Q: What surface of the target does the binder cover? The target is an HTH arsR-type domain-containing protein from Exiguobacterium, possibly just one domain of it, and the binder is a 69-residue minibinder.

Target sequence: MNDRIPIRFSALGDATRLQLIEALRNGPRSVNELAEQLHLRQPQTSKHLKLLLDAELITVERQANRRLYSLRPEAFRELVMWSNSLVQMEARMHRLDAHLKQIQPNVKGDGTNEKGIEDFD

Starting binder: QDDEKRFLKRLKTIIETFMSKMEKRYKKLEKAGGDSEESKEMMKELEKDMKKFKKLYEDTEEELKELSQ

This is the structural model for those sequences.
Amino acid sequence: MNDRIPIRFSALGDATRLQLIEALRNGPRSVNELAEQLHLRQPQTSKHLKLLLDAELITVERQANRRLYSLRPEAFRELVMWSNSLVQMEARMHRLDAHLKQIQPNVKGDGTNEKGIEDFD
Amino acid sequence: QDDEKRFLKRLKTIIETFMSKMEKRYKKLEKAGGDSEESKEMMKELEKDMKKFKKLYEDTEEELKELSQ
Repeated sequence: MNDRIPIRFSALGDATRLQLIEALRNGPRSVNELAEQLHLRQPQTSKHLKLLLDAELITVERQANRRLYSLRPEAFRELVMWSNSLVQMEARMHRLDAHLKQIQPNVKGDGTNEKGIEDFD
Repeated sequence: QDDEKRFLKRLKTIIETFMSKMEKRYKKLEKAGGDSEESKEMMKELEKDMKKFKKLYEDTEEELKELSQ
């Protein structure tokens, strides 16, 4: 399931939202607690939390009379796995380049060999 | 300036670069015409990677569209 990758990276690309993620590493927090900790106004804090919630990076649960936000660890594991998949794809492309060299020694097309670490041509 | 839009536009460019590199290699493998199981397996793996990146491209486009509204 890769349909969350762009929204998750977008949501993490903000300094305030990163601070919210850091604050949530210590356990569930209400919007009031987060706003106080980060010296933000509640409407501003709620707006950032909604973006993190829409990206499924956090969850919210009602406990008594308040809403508690928590990190969703599975989402972060998915980001790590996605990042690792890029490394694995690079390795597959390297093997493919070696295979292509074996079955077609001379390369056709424009031979501009300017420093493409990943560019065989 | 909307940092989210700028990030997604850069992500889209990175995706396009990877897709172009994969397509180029797919065509070379296809032209080499290898009947070997190794060549066929590599083509299948490449197709799978290309489908994943096409999906990622489409999801990135969708997110950019939503941020513009």

A: Its two helices cover a mostly helical surface, running from the target's P6, I7, S10 and R17, past W82, to a stretch that includes M89, R92, M93, L96, D97, H99 and L100. All structures and outcomes here are computed predictions, and none is a laboratory measurement.

Q: What comes of changing the binder's A to V at position 32, M to F at position 42, T to R at position 60 and L to F at position 67?

A: That variant ranks worse than the start. Originally, binder A32 meets target I103, M42 lies against target L96 and H99, T60 touches target P6, and L67 grazes target S10. The variant cannot be placed reliably, so the cause is unclear.

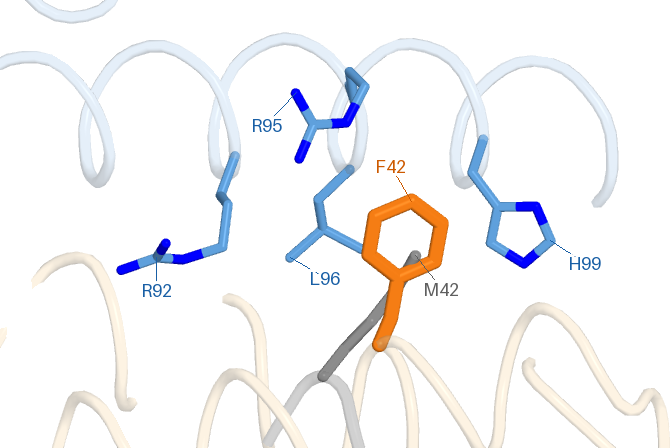
M to F at position 42 near target R92, R95, L96 and H99, with the old side chain gray, the new one orange and target residues blue. Dashes in these pictures mark polar contacts in a single prediction; only those that persist from model to model count as bonds in the text.

Q: And F to L at position 18 with D to W at position 49?

A: This pair also ranks worse than the start. Both original residues touch target M89, and binder D49 forms a salt bridge with target R92. Tryptophan cannot supply that charge, but the new arrangement is uncertain and either mutation could be responsible.

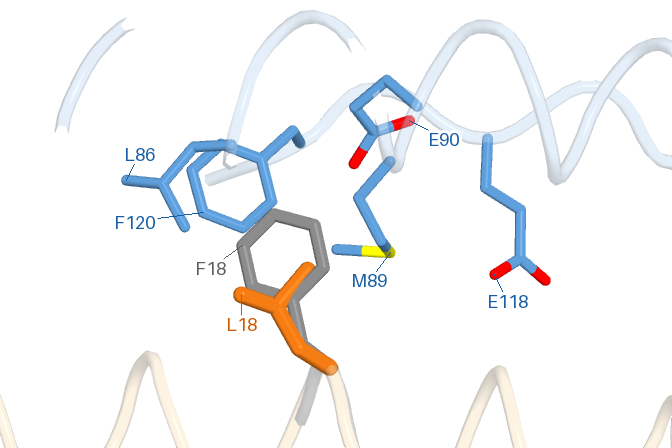
F to L at position 18, near target L86, M89 and E90.

Q: What about T to N at position 60?

A: It ranks better and becomes the best design so far. Both side chains rest on target P6, so the local contact explains little. Elsewhere, binder L46 reaches target M93 and binder E63 pairs with target R4, perhaps outweighing contacts lost at target S10 and M89.

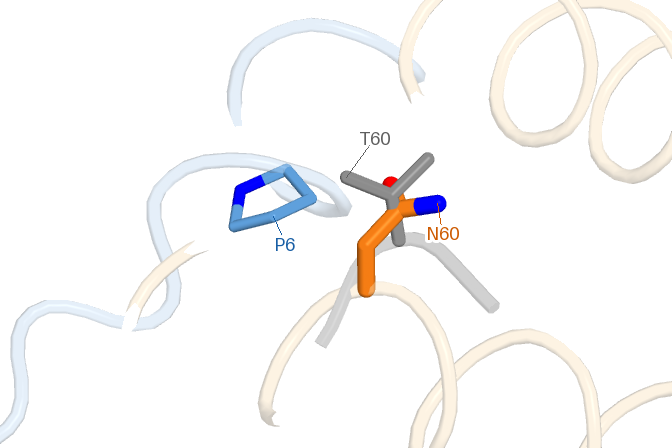
T to N at position 60, beside target P6.

Q: Building on that, what about S to T at position 39 and N to S at position 60?

A: The result ranks far worse. Position 39 still hydrogen-bonds to target H99, and position 60 still touches target P6. Other contacts rearrange, with losses at target R92, M93 and L96, but neither mutation can be singled out.

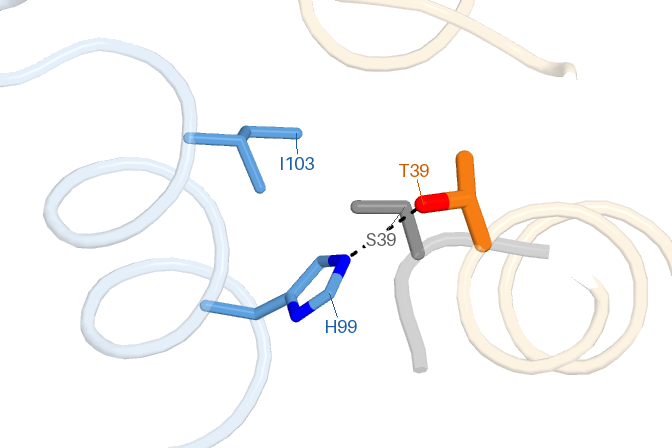
S to T at position 39, with target H99 and I103.

Q: How does L to Q at position 11 fare?

A: It ranks far worse. Binder L11 sits against target P6, and with glutamine there is no dependable placement. A polar amide is probably a poor partner for proline's nonpolar ring.

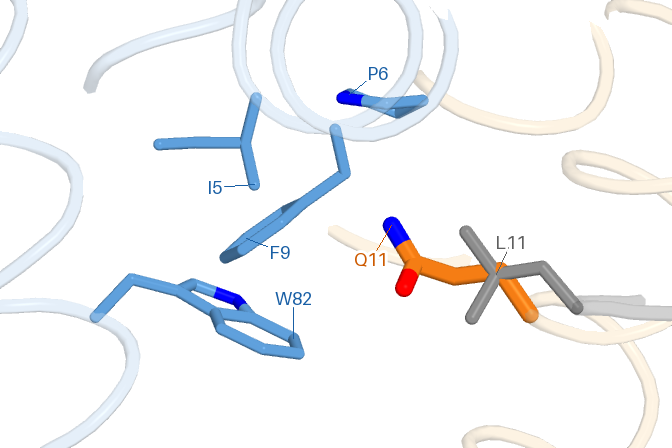
L to Q at position 11, near target I5, P6, F9 and W82.

Q: What follows from D to E at position 49 with F to I at position 53?

A: Together they rank worse. The binder shifts, and its E49 keeps the salt bridge to target R92 but leaves M89. Binder F53 lies against target L86 and M89, whereas the smaller isoleucine only brushes M89. Looser packing there may be the cost.

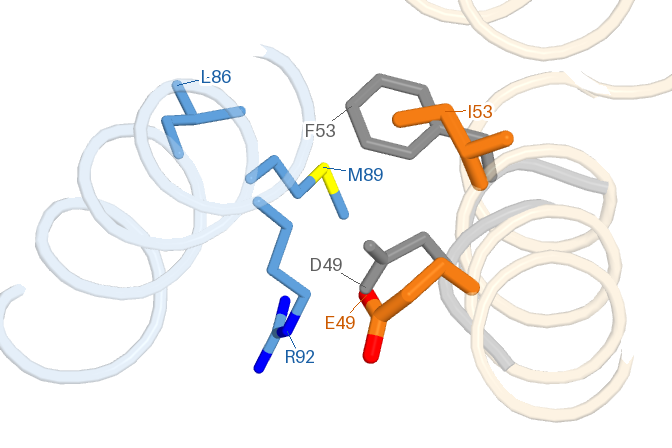
D to E at position 49 and F to I at position 53, with target L86, M89 and R92.

Q: And E to V at position 4?

A: Valine ranks far worse. Binder E4 forms a salt bridge with target R17 and touches target L51. Valine meets target S10 and G13 instead, and binder L11 comes off target P6. A short, branched side chain may lack the reach this site needs.

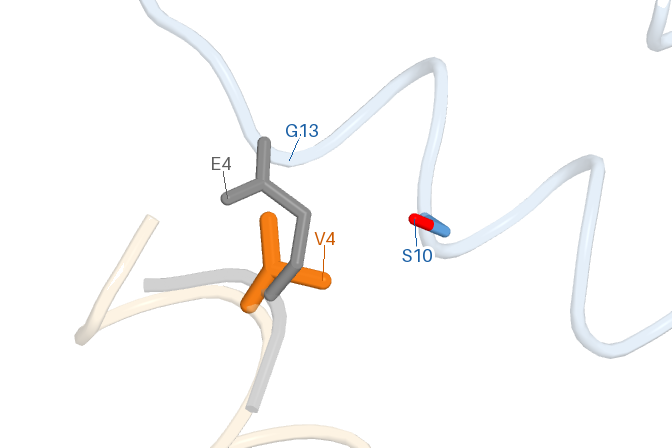
E to V at position 4 near target S10 and G13, with the old binder laid onto the new pose.

Q: What does R to N at position 25 do?

A: The design ranks worse. Binder R25 lies along target M93 and L96 and ends in a salt bridge with D97. Asparagine touches target L96 and L100 and hydrogen-bonds to D97, but gives up M93 and the charge pairing, which plausibly explains the drop.

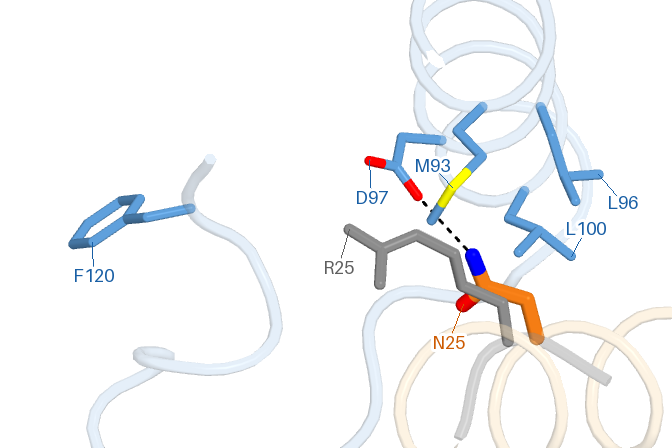
R to N at position 25, among target M93, L96, D97 and L100.

Q: And R to Y at position 25?

A: That ranks far worse than the best design so far. The ring contacts target M93, L96, D97 and L100, but the salt bridge disappears and the binder moves. Bulk apparently cannot replace arginine's flexible chain and positive tip.

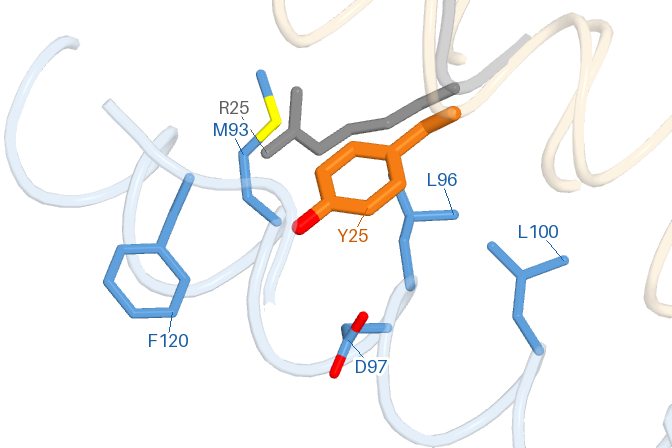
R to Y at position 25, among target M93, L96, D97 and L100.

Q: What about combining E to F at position 4, F to L at position 7, R to W at position 25 and E to A at position 38?

A: The combination ranks far worse. It removes the charges that pair with target R17 and D97, the ring against target F9 and S10, and a side chain touching target H99. No trustworthy arrangement emerges, and these effects cannot be separated.

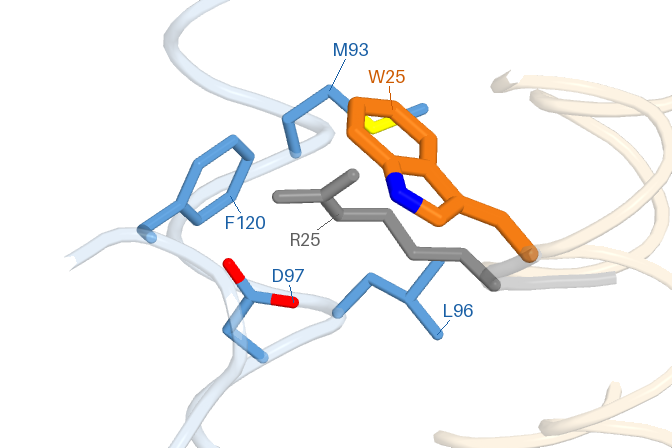
R to W at position 25 near target M93, L96 and D97, with the variant laid onto the earlier design's pose.

Q: How about R to V at position 25 alone?

A: It too ranks far worse, and where it sits is uncertain. Valine cannot pair with target D97 and is probably too short to cover M93 and L96 as arginine does.

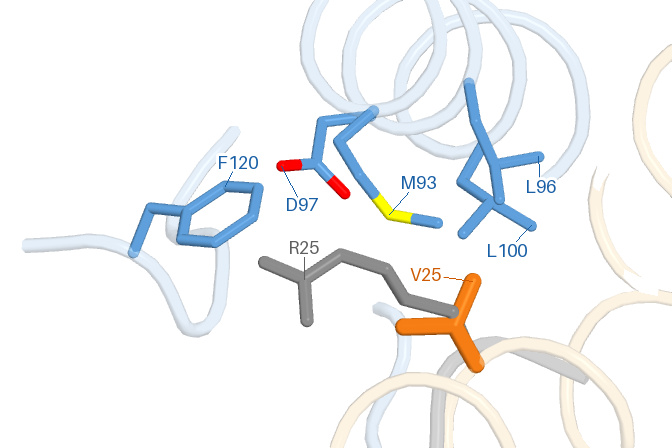
R to V at position 25 near target M93, L96 and D97, with the variant overlaid on the earlier design's pose.

Q: What happens with A to T at position 32, E to T at position 38, D to W at position 49 and D to K at position 59?

A: This variant ranks far worse. The binder shifts, with position 32 loosening from target I103 and Q104 while position 38 stays on target H99. Tryptophan keeps target M89 but loses the R92 salt bridge, and position 59 moves from target P6 to target D3. Any of these changes could contribute.

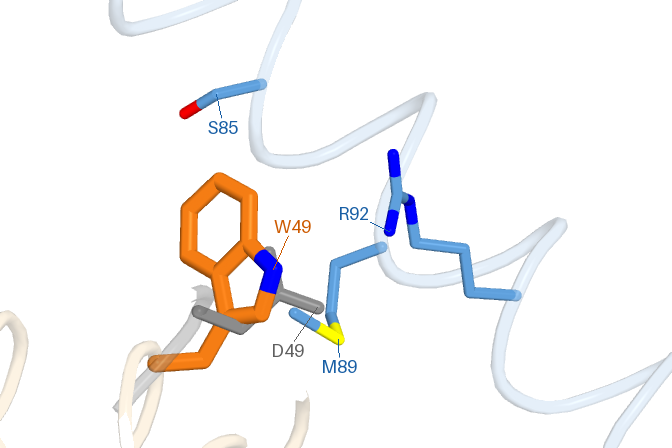
D to W at position 49, with target S85, M89 and R92.

Q: And N to D at position 60?

A: Aspartate ranks far worse. Binder N60 rests on target P6, while the variant has no reliable docking. The two side chains are nearly the same shape, so the added negative charge is the likely problem, perhaps because it is costly to bury beside proline.

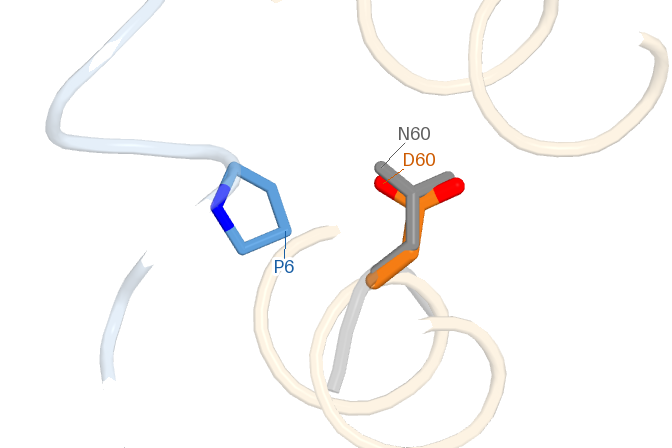
N to D at position 60, beside target P6.

Q: How does M to H at position 42 compare?

A: It ranks better and is carried forward with N60. Histidine touches the same target residues as methionine: R95, L96 and H99. Binder E38 gains a hydrogen bond to target H99 and binder L46 reaches target L96, so the benefit may come from how the neighbors settle.

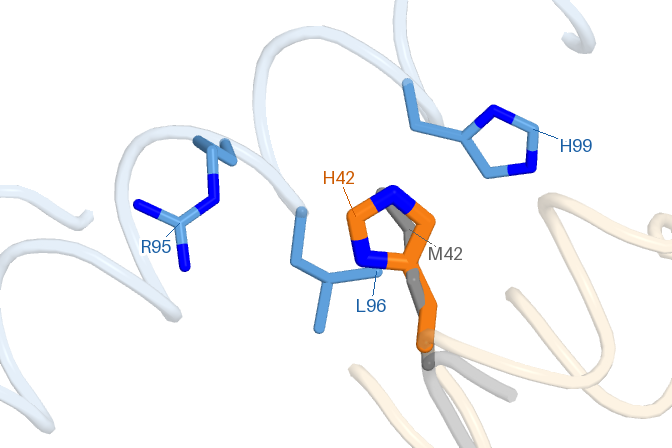
M to H at position 42, with target R95, L96 and H99.

Q: What about E to M at position 4 with K to A at position 28?

A: The pair ranks better, and both mutations are kept. In the preceding design, binder E4 touches only target L51, whereas methionine spreads over target I7, S10, A11, R17 and L51. Binder D3 gains a salt bridge to target R17, though it also nears the like-charged target D14. Position 28 stays on target L100. Methionine's long, flexible chain is a plausible explanation, but its effect is not isolated.

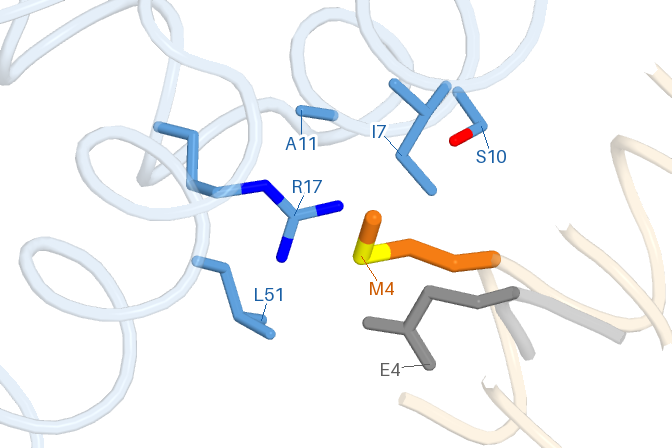
E to M at position 4, with target I7, S10, A11, R17 and L51.

Q: And F to Q at position 18, F to M at position 53, E to R at position 62 and E to D at position 63?

A: This set ranks better and becomes the best design so far. Binder D63 retains the salt bridge to target R4 and the packing against I7, adding hydrogen bonds to target N2 and the I7 backbone. Binder R62 skims target M1 and N2, where glutamate has no lasting contact. Binder Q18 leaves target M89, while M53 keeps that contact but loses target L86. The shorter acid may position its charge better, although the credit belongs to the whole set.

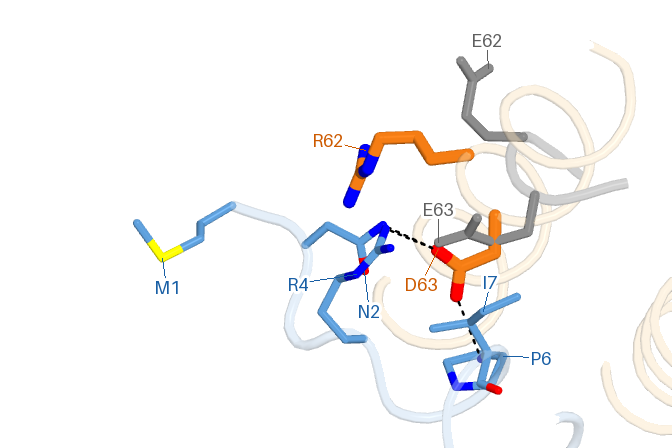
E to D at position 63 and E to R at position 62, with target M1, N2, R4, P6 and I7.

Q: What comes of L to A at position 11, H to F at position 42, D to N at position 49 and E to N at position 66?

A: Those rank far worse. Positions 11 and 42 keep their partners, but binder N49 loses target M93 and the R92 salt bridge, and binder N66 loses the salt bridge to target R4. Neutralizing both acids may hurt, as may the smaller side chain against target P6.

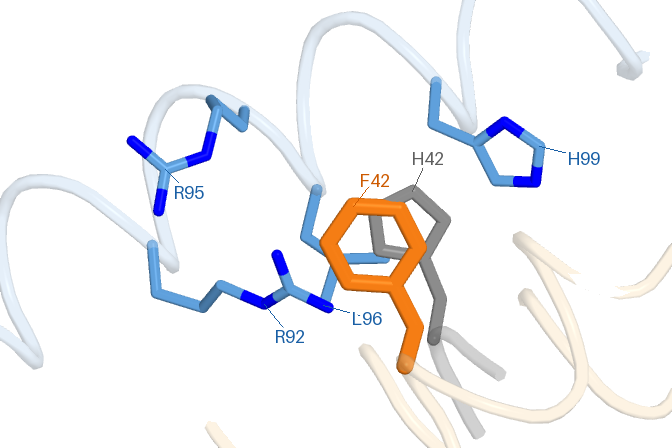
H to F at position 42, with target R92, R95, L96 and H99.

Q: And K to M at position 52?

A: It ranks about the same, so lysine stays. Methionine keeps the contact with target M89, adds S85 and removes a positive charge near target R92. That looks helpful, and the contacts do not explain why it makes no clear difference.

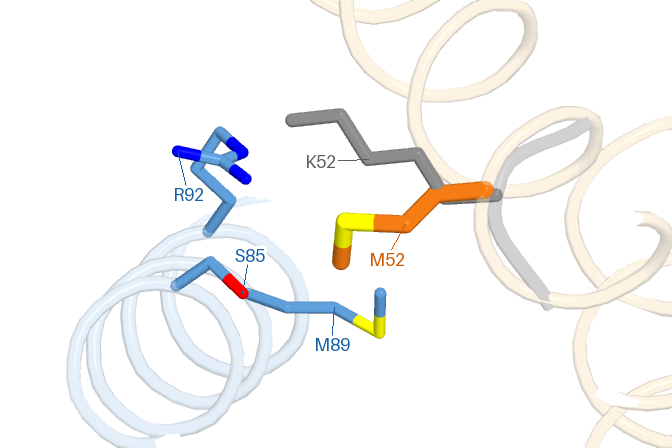
K to M at position 52, with target S85, M89 and R92.

Q: Which design is best overall?

A: It is this one: QDDMKRFLKRLKTIIETQMSKMEKRYKALEKAGGDSEESKEHMKELEKDMKKMKKLYEDNERDLKELSQ

It carries M4, Q18, A28, H42, M53, N60, R62 and D63, ranks far better than the start and has a confidently predicted interface.

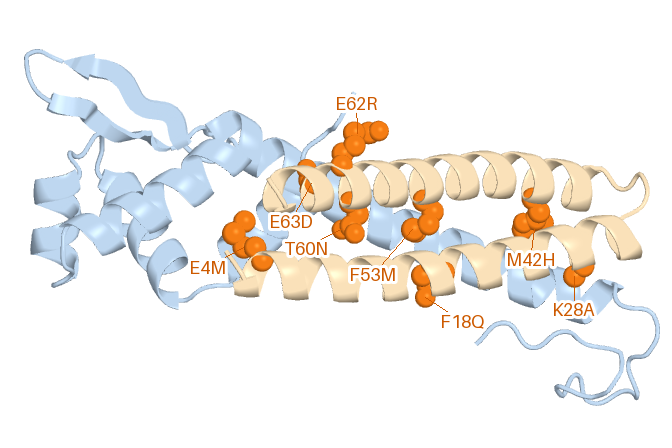
The whole final complex, with the target pale blue, the binder pale orange and side chains that differ from the start as orange spheres.

Q: So what does this target want from a binder?

A: Around target P6, I7 and S10, the predictions favor nonpolar packing from binder M4, F7, L8, L11 and L56, with a neutral asparagine at position 60. Acids at binder positions 63 and 66 pair with target R4.

Along the target's stretch from M89 to L100, they favor arginine at binder position 25, which both packs and pairs with target D97, and histidine at position 42 against target R95, L96 and H99. Aspartate at position 49, facing target R92, also appears preferred, though its replacements all come with other mutations.

The clearest things to avoid, judging by the predictions for single mutations, are valine at binder position 4, glutamine at 11, aspartate at 60, and asparagine, tyrosine or valine in place of the arginine at 25.